# Side-chain requirements for a minibinder against ribosomal protein uL18

This site on the bacterial large ribosomal subunit protein uL18 poses a problem of mixed chemistry. Aromatic side chains lie exposed on a β-sheet, bordered by loops that carry both acidic and basic groups. A binder has to cover the nonpolar surface while finding partners for the polar atoms it takes away from water.

The target sequence is: MKRAQRQARIRGKISGTGQRPRLSVFRSGKHIFAQLINDEKGETLISGSDYDLKKGTKVERAGEVGEKLAASALKKKIKKAVFDRGGFRYHGRIKALAEGARKGGLEF

The starting design, a 75-residue minibinder, is: GEEEAEEEERDVREMFRPMFKYNRRYYRKMKRRAKKKGASPKELKKVKKRYKKQKKKVKKIMKKLLKKVRKRHKN

Structure prediction before any mutation:
């Protein structure tokens, strides 16, 4: 598959703050990992993975990671994020995590 | 056992490897944008410091997860 500029490009508006951190998502064949990052300080505010989640499909577990990440963010009074799919397509587990985070109350 | 632990460790590393590559490109883009906007050497050092801090945190998270994988398979 060709490298496309839009797949590799990091958009200039994607930058996280303490009040609107960057939701950065990465996956492997078995697992998915996400962080809420304050790029102004180089800090990971919250992170989560599906490593300890054993029930459901990979897609369902990705959604649960998103929901749990959002719940933790809300406890820290973080209601907004900017989504960074990390070069992955917005599909499958990536989409499920994002939708789970929105269901859990994060706006992006 | 040990073979299962090695497989899980490999999967964890394959999750983080593209993240390290992406984060390096992310840092380079931010540095270039800052230079284009006239950032001073001091401001560029701050961009690099934030990248190094984030990279160190991600490595620590990966190492903690790898330890968890090994512990789970020791039984």
């Amino acid at each position: 598959m060709k490298r496309a500029q839009r797949q590799a490009r990091i958009r200039g508006k994607i930058s996280g703050t303490g009040q609107r951190p960057r939701l950065s998502v990465f996956r492997s064949g078995k697992h998915i990992f996400a962080q809420l990052i304050n790029d102004e300080k180089g800090e990971t505010l919250i992170s989560g993975s599906d490593y300890d989640l054993k029930k459901g499909t990979k897609v369902e577990r990705a959604g649960e990671v998103g929901e749990k990440l959002a719940a933790s963010a809300l406890k820290k009074k973080i209601k907004k994020a900017v989504f960074d799919r990390g070069g992955f397509r917005y599909h499958g587990r990536i989409k499920a995590l994002a939708e789970g985070a929105r269901k859990g109350g994060l706006e992006f | 056992g040990e073979e299962e632990a090695e497989e899980e460790e490999r999967d964890v590393r394959e999750m983080f490897r593209p993240m390290f590559k992406y984060n390096r490109r992310y840092y380079r883009k931010m540095k270039r944008r800052a230079k284009k906007k006239g950032a001073s050497p001091k401001e560029l050092k701050k961009v690099k410091k934030r990248y190094k801090k984030q990279k160190k945190k991600v490595k620590k998270i990966m190492k903690k997860l790898l330890k968890k994988v090994r512990k789970r398979h020791k039984n």

All structures and binding effects described here are computed, and none has been measured. Each round makes one or more substitutions in the binder and compares the result with the working design, the best one so far. The binder meets the target through two helices, called helix 1 and helix 2.

## Helix 1 along the sheet and the K30 loop

Round 1 combines E8->I, D11->F and L65->M and is computed to be strongly unfavorable. Binder E8 and D11 originally form a salt bridge and hydrogen bonds with target S28, K30 and H31, while binder L65 rests on target Y51. The variant has no reliable pose. Removing both carboxylates beside a polar loop is a plausible cause, though the substitutions are not tested separately.

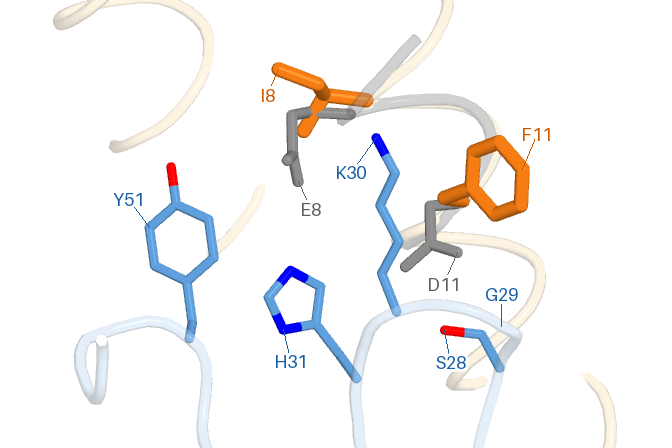
D11->F and E8->I are overlaid on the earlier pose near target S28, K30 and H31, with old side chains gray, new ones orange and target residues blue. In every panel, a dashed line is a polar contact in that particular model; the discussion ignores those that don't recur across predictions.

In round 2, D11->Y, M19->Y and Y22->N are together computed to be highly unfavorable. They alter the binder's hydrogen bonding to target S28 and K30, its packing on target F26 and F33, and its hydrogen bond to target D84. No dependable pose emerges to show which change matters.

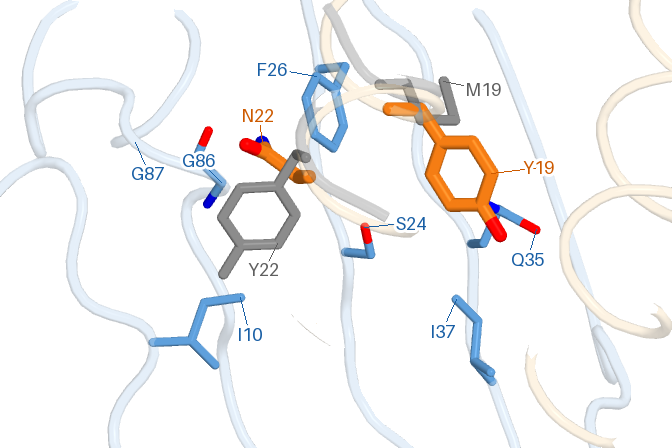
Y22->N and M19->Y are overlaid on the earlier pose near target F26, Q35 and G86.

Round 3 tests Y22->L alone, which is computed to be unfavorable by a wide margin. The binder's tyrosine lies against target F26, D84 and G86 and hydrogen-bonds to D84. With leucine the binder cannot be placed with confidence, suggesting that hydrophobicity is no substitute for the flat ring, its hydroxyl, or both.

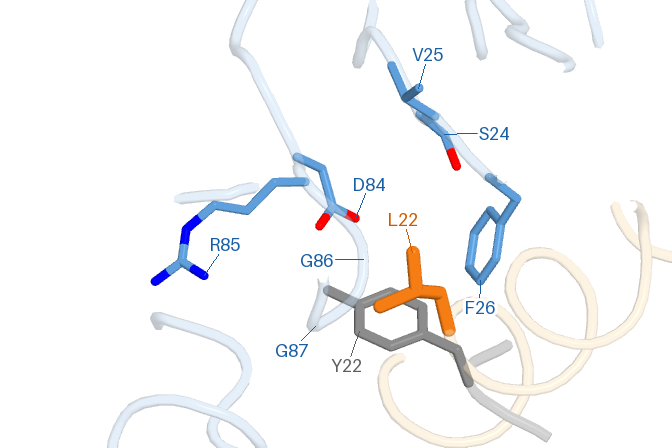
Y22->L is overlaid on the earlier pose beside target F26, D84 and G86.

## The Y51 patch and the sheet face

K68->M, in round 4, is computed to be favorable and joins the working design. Methionine keeps the lysine's packing on target Y51 but gives up its salt bridge to target D52. Binder D11 also gains a hydrogen bond to Y51. Nonpolar cover for this ring appears to be worth more than an exposed ion pair.

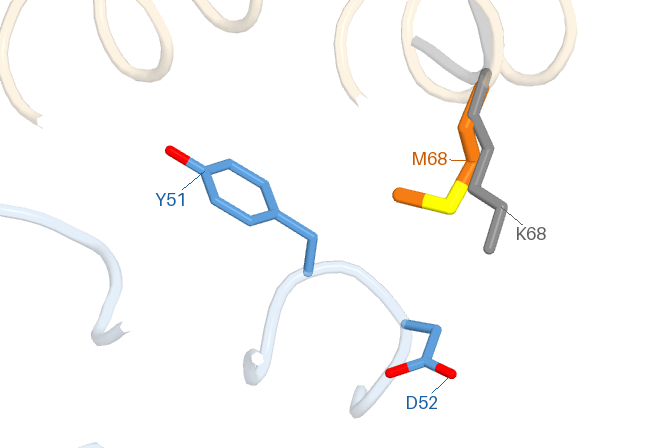
K68->M is shown beside target Y51 and D52.

For M19->V in round 5, the computed effect is unfavorable. Both side chains touch target F26 and F33, so the contacts do not explain the difference. The shorter, β-branched valine may fill the space less well or weaken helix 1.

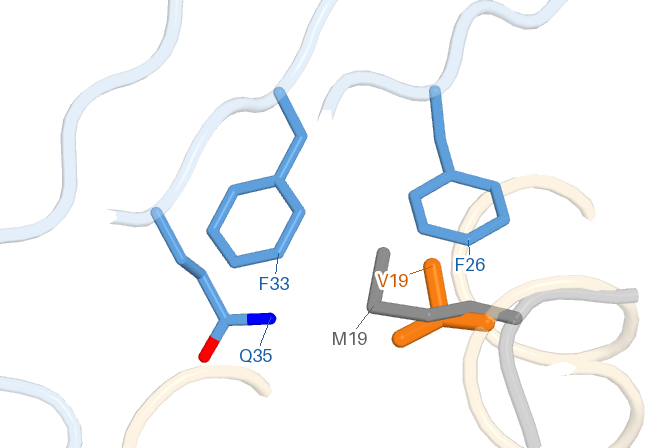
M19->V is shown with target F26, F33 and Q35.

Round 6 makes M68->Q, also computed to be unfavorable. Methionine packs on target Y51, whereas glutamine holds no lasting contact with the target. The two are similar in length, so nonpolar character probably accounts for methionine's advantage over both glutamine and lysine.

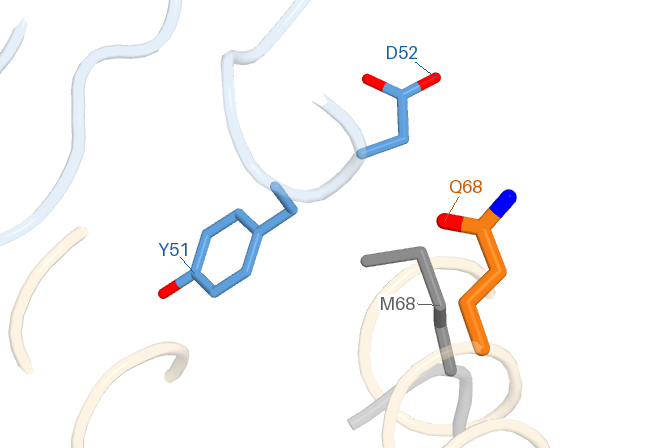
M68->Q is shown next to target Y51 and D52.

## The D39–T44 segment and neighboring surfaces

The round 7 substitution, R50->H, is computed to be unfavorable. The binder's arginine lies along target E40, K41 and G42 and hydrogen-bonds to the D39 backbone. Histidine bonds to the K41 and G42 backbone instead, and the binder shifts, losing its E7 salt bridge to target K30 and its D11 bond to target Y51. The new local bonds may come at the expense of distant ones.

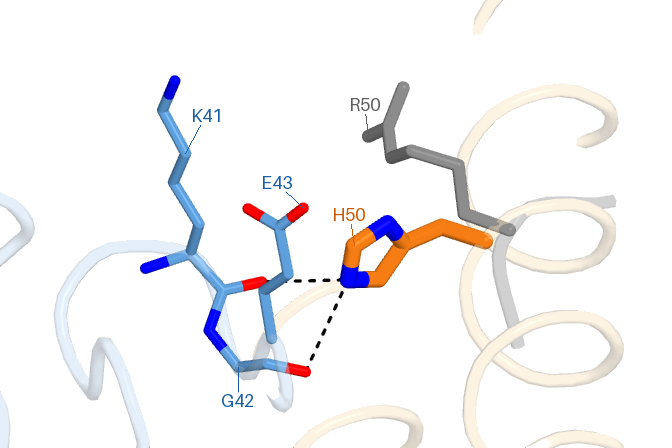
R50->H is shown near target K41, G42 and E43, with the old binder overlaid on the new pose.

Round 8 introduces D11->P, P18->S and L65->R, a set computed to be markedly unfavorable. Binder P11 still touches target K30 but lacks the aspartate's hydrogen bonds to S28 and Y51, and proline may also distort the helix. Binder S18, like the proline before it, only grazes the target. Binder R65 adds a salt bridge to target D52, while binder M68 loses its packing on Y51. The individual contributions are unresolved.

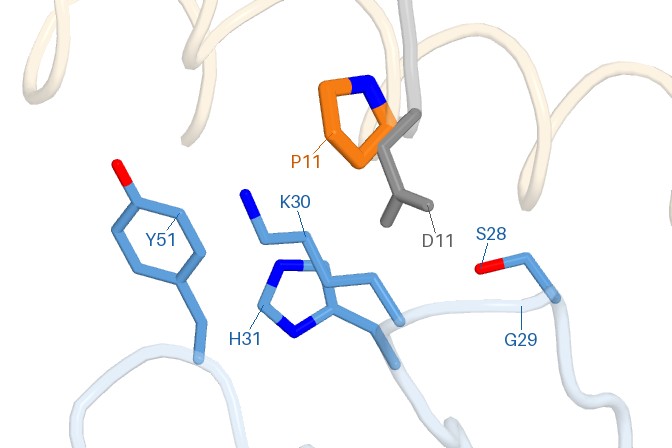
D11->P is shown with target S28, K30, H31 and Y51.

A large unfavorable effect is computed for I61->Q in round 9. Isoleucine packs on target F33, but glutamine only brushes target S47. The binder moves, and its Y22 leaves target F26. A polar amide seems poorly suited to holding helix 2 against the aromatic face.

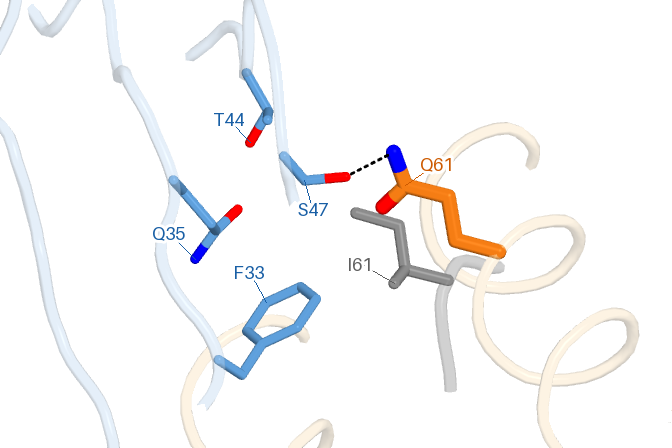
I61->Q is shown among target F33, Q35, T44 and S47.

Round 10 brings together E8->Q, Y26->R and R50->I and is computed to be about neutral, so it is not carried forward. Binder Q8 keeps the hydrogen bond to target H31. Binder R26 forms a salt bridge with target D39, but lacks the tyrosine's bond to the target I14 backbone and sits near the like charge of target R22. Binder I50 barely reaches the loop that arginine lay along. Gains and losses may cancel.

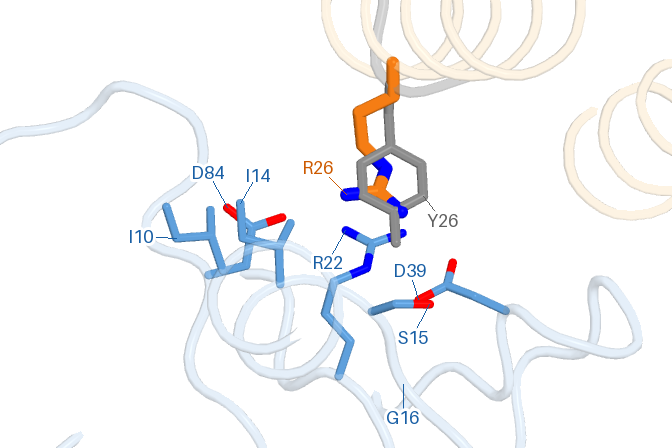
Y26->R is shown with target I14, R22 and D39.

In round 11, Y26->R returns with K29->R and R72->K; the combination is computed to be favorable and becomes the working design. Binder R26 now makes both the salt bridge to target D39 and the hydrogen bond to the I14 backbone, although it remains close to target R22. Binder position 29 has no persistent target contact before or after, and binder K72 preserves the bond to the target Y51 backbone. Binder M68 gains packing on target D52. The arrangement around R26 may help, but no variant isolates it.

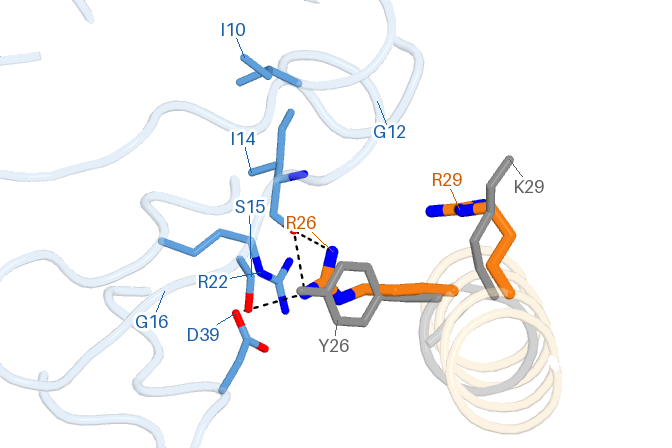
Y26->R and K29->R are shown near target I10, I14, R22 and D39.

## The aromatic face and its polar border

E8->D, D11->L and V69->A make up round 12 and are computed to be severely unfavorable, leaving no reliable pose. Binder D11 had been hydrogen-bonding to target S28, Y51 and the K30 backbone, which a leucine side chain cannot do. Shortening binder E8 may also put target K30 and H31 out of reach, whereas binder V69 had only a marginal contact with Y51.

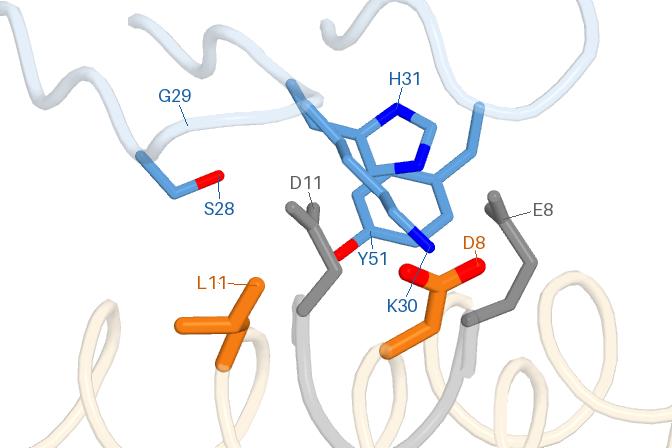
D11->L and E8->D are overlaid on the earlier pose near target S28, K30, H31 and Y51.

Round 13 tests Y22->D, computed to be strongly unfavorable. Aspartate still touches target F26 and gains a salt bridge to target R22, but the hydrogen bond to target D84 gives way to two negative charges in close proximity, and the pose shifts. Together with the leucine result, this suggests that the site prefers a ring bearing a hydrogen-bond donor.

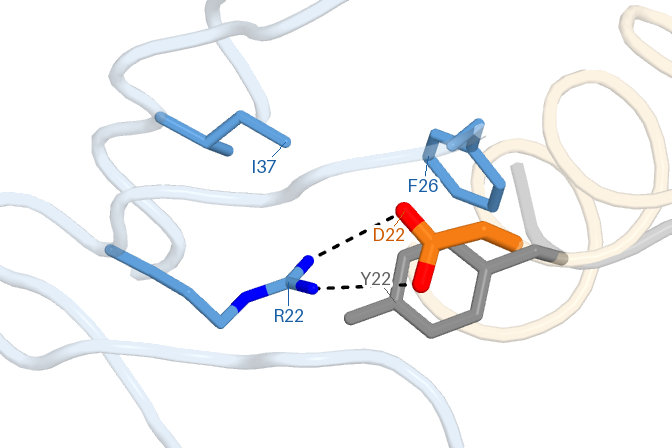
Y22->D is shown with target R22, F26 and I37, with the old binder overlaid on the new pose.

With D11->N, Y22->F and I61->D, round 14 is computed to be very unfavorable, and its pose is uncertain. The binder loses a charge beside target K30 and the hydroxyl that bonds to target D84, and it acquires a carboxylate where isoleucine met target F33. Any of these could contribute, so the round does not establish whether the hydroxyl itself is needed.

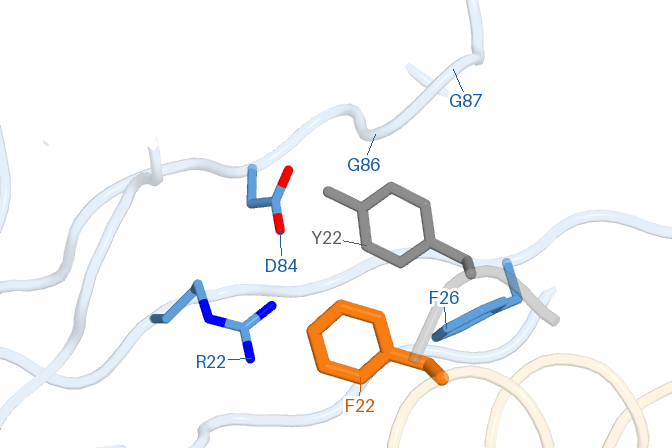
Y22->F is overlaid on the earlier pose beside target F26, D84 and G86.

Round 15 applies E14->M, I61->V and L65->V, and the computed result is heavily unfavorable. The original side chains rest on target S28, F33 and Y51, respectively, while the variant yields no trustworthy placement. The smaller valines may leave the rings poorly covered, although their effect cannot be separated from that of methionine.

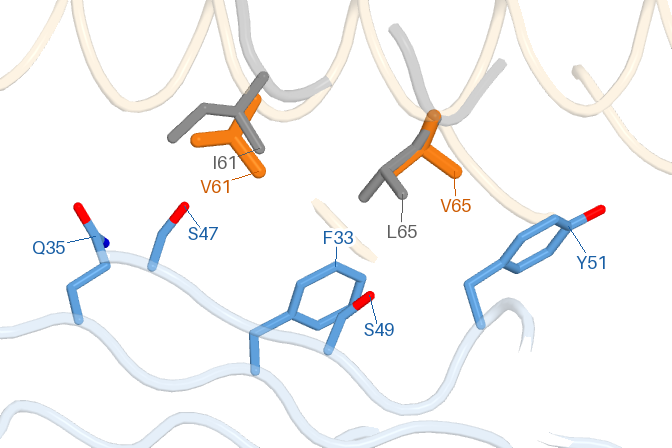
I61->V and L65->V are overlaid on the earlier pose near target F33, S47 and Y51.

## Contacts at E43 and around S28

K53->R in round 16 is computed to be essentially neutral and is not retained. Arginine keeps the lysine's packing and salt bridge with target E43 and adds contact with G42. Either long cation appears adequate here.

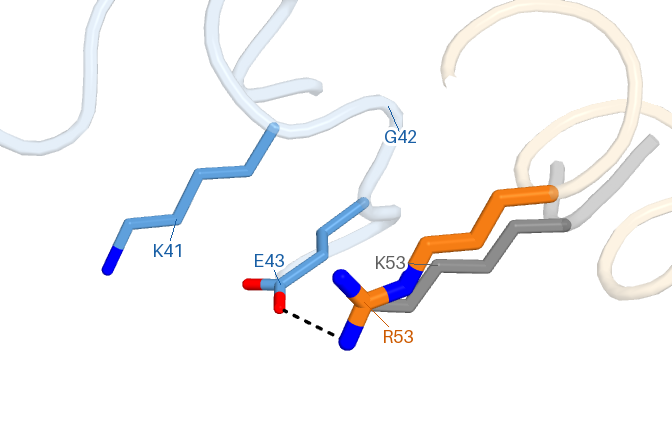
K53->R is shown beside target K41, G42 and E43.

For M15->V, round 17, little change is computed, and the working design keeps methionine. Valine retains contact with target F26, R27 and S28 but no longer reaches H31, I32, F33 or Y51. Binder D11 loses its bond to the target K30 backbone, while new hydrogen bonds from binder V12 to target Y51 and binder Q54 to target E43, each involving backbone atoms, may compensate. Extensive contact does not necessarily make a side chain indispensable.

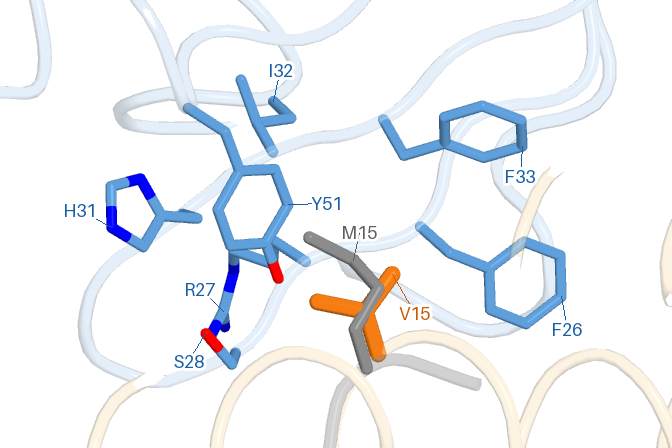
M15->V is shown with target F26, R27, S28, F33 and Y51.

Round 18 makes E14->L, which is computed to be unfavorable. Glutamate rests against target S28, whereas leucine has no stable target contact, and binder M68 loses its packing on target D52. This polar, exposed edge probably offers leucine little to bury against.

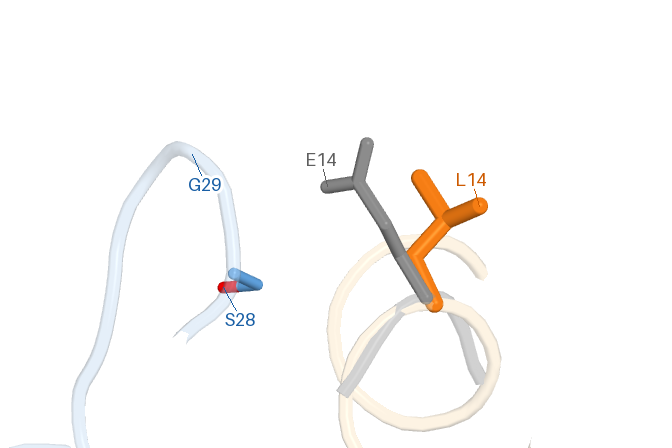
E14->L is shown near target S28 and G29.

## The complete interface

The best design overall is that of round 11, carrying Y26->R, K29->R, K68->M and R72->K. Its predicted binding is far better than that of the starting design, and its interface is modelled with confidence.

Its sequence is: GEEEAEEEERDVREMFRPMFKYNRRRYRRMKRRAKKKGASPKELKKVKKRYKKQKKKVKKIMKKLLKMVRKKHKN

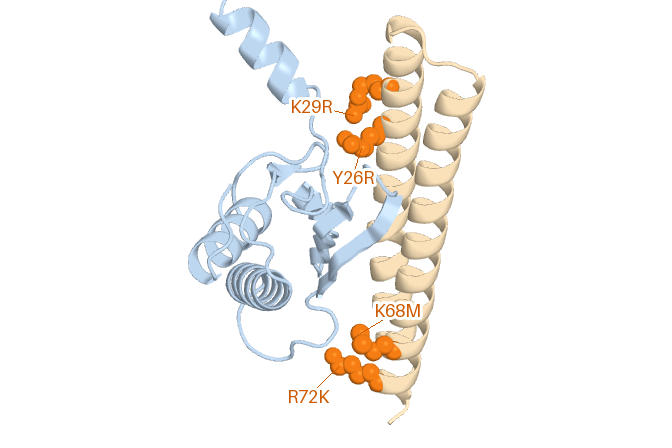
The final complex is shown with the target pale blue, the binder pale orange and the side chains that differ from the start as orange spheres.

The predictions favor nonpolar cover for the target's exposed rings: binder M19 on target F26 and F33, binder I61 on F33, and binder M68 on Y51, alongside binder L65. They also favor tyrosine at binder position 22, where it lies on target F26 and hydrogen-bonds to D84. Single substitutions support the choices at binder positions 19, 22, 61 and 68, whereas position 15 tolerates valine.

Around this core, the predictions favor polar partners. Binder D11 links target S28, K30 and Y51, and every variant replacing it fares much worse, though always with other substitutions present. Glutamate is preferred to leucine at binder position 14, and arginine to histidine at position 50. Arginine at binder position 26 is compatible with target D39, and either lysine or arginine at position 53 suits target E43.

The changes to avoid are a polar amide at binder position 61 or 68, valine at position 19, and leucine or aspartate at position 22. In these models, an added salt bridge does not make up for disturbed packing on the target's aromatic rings.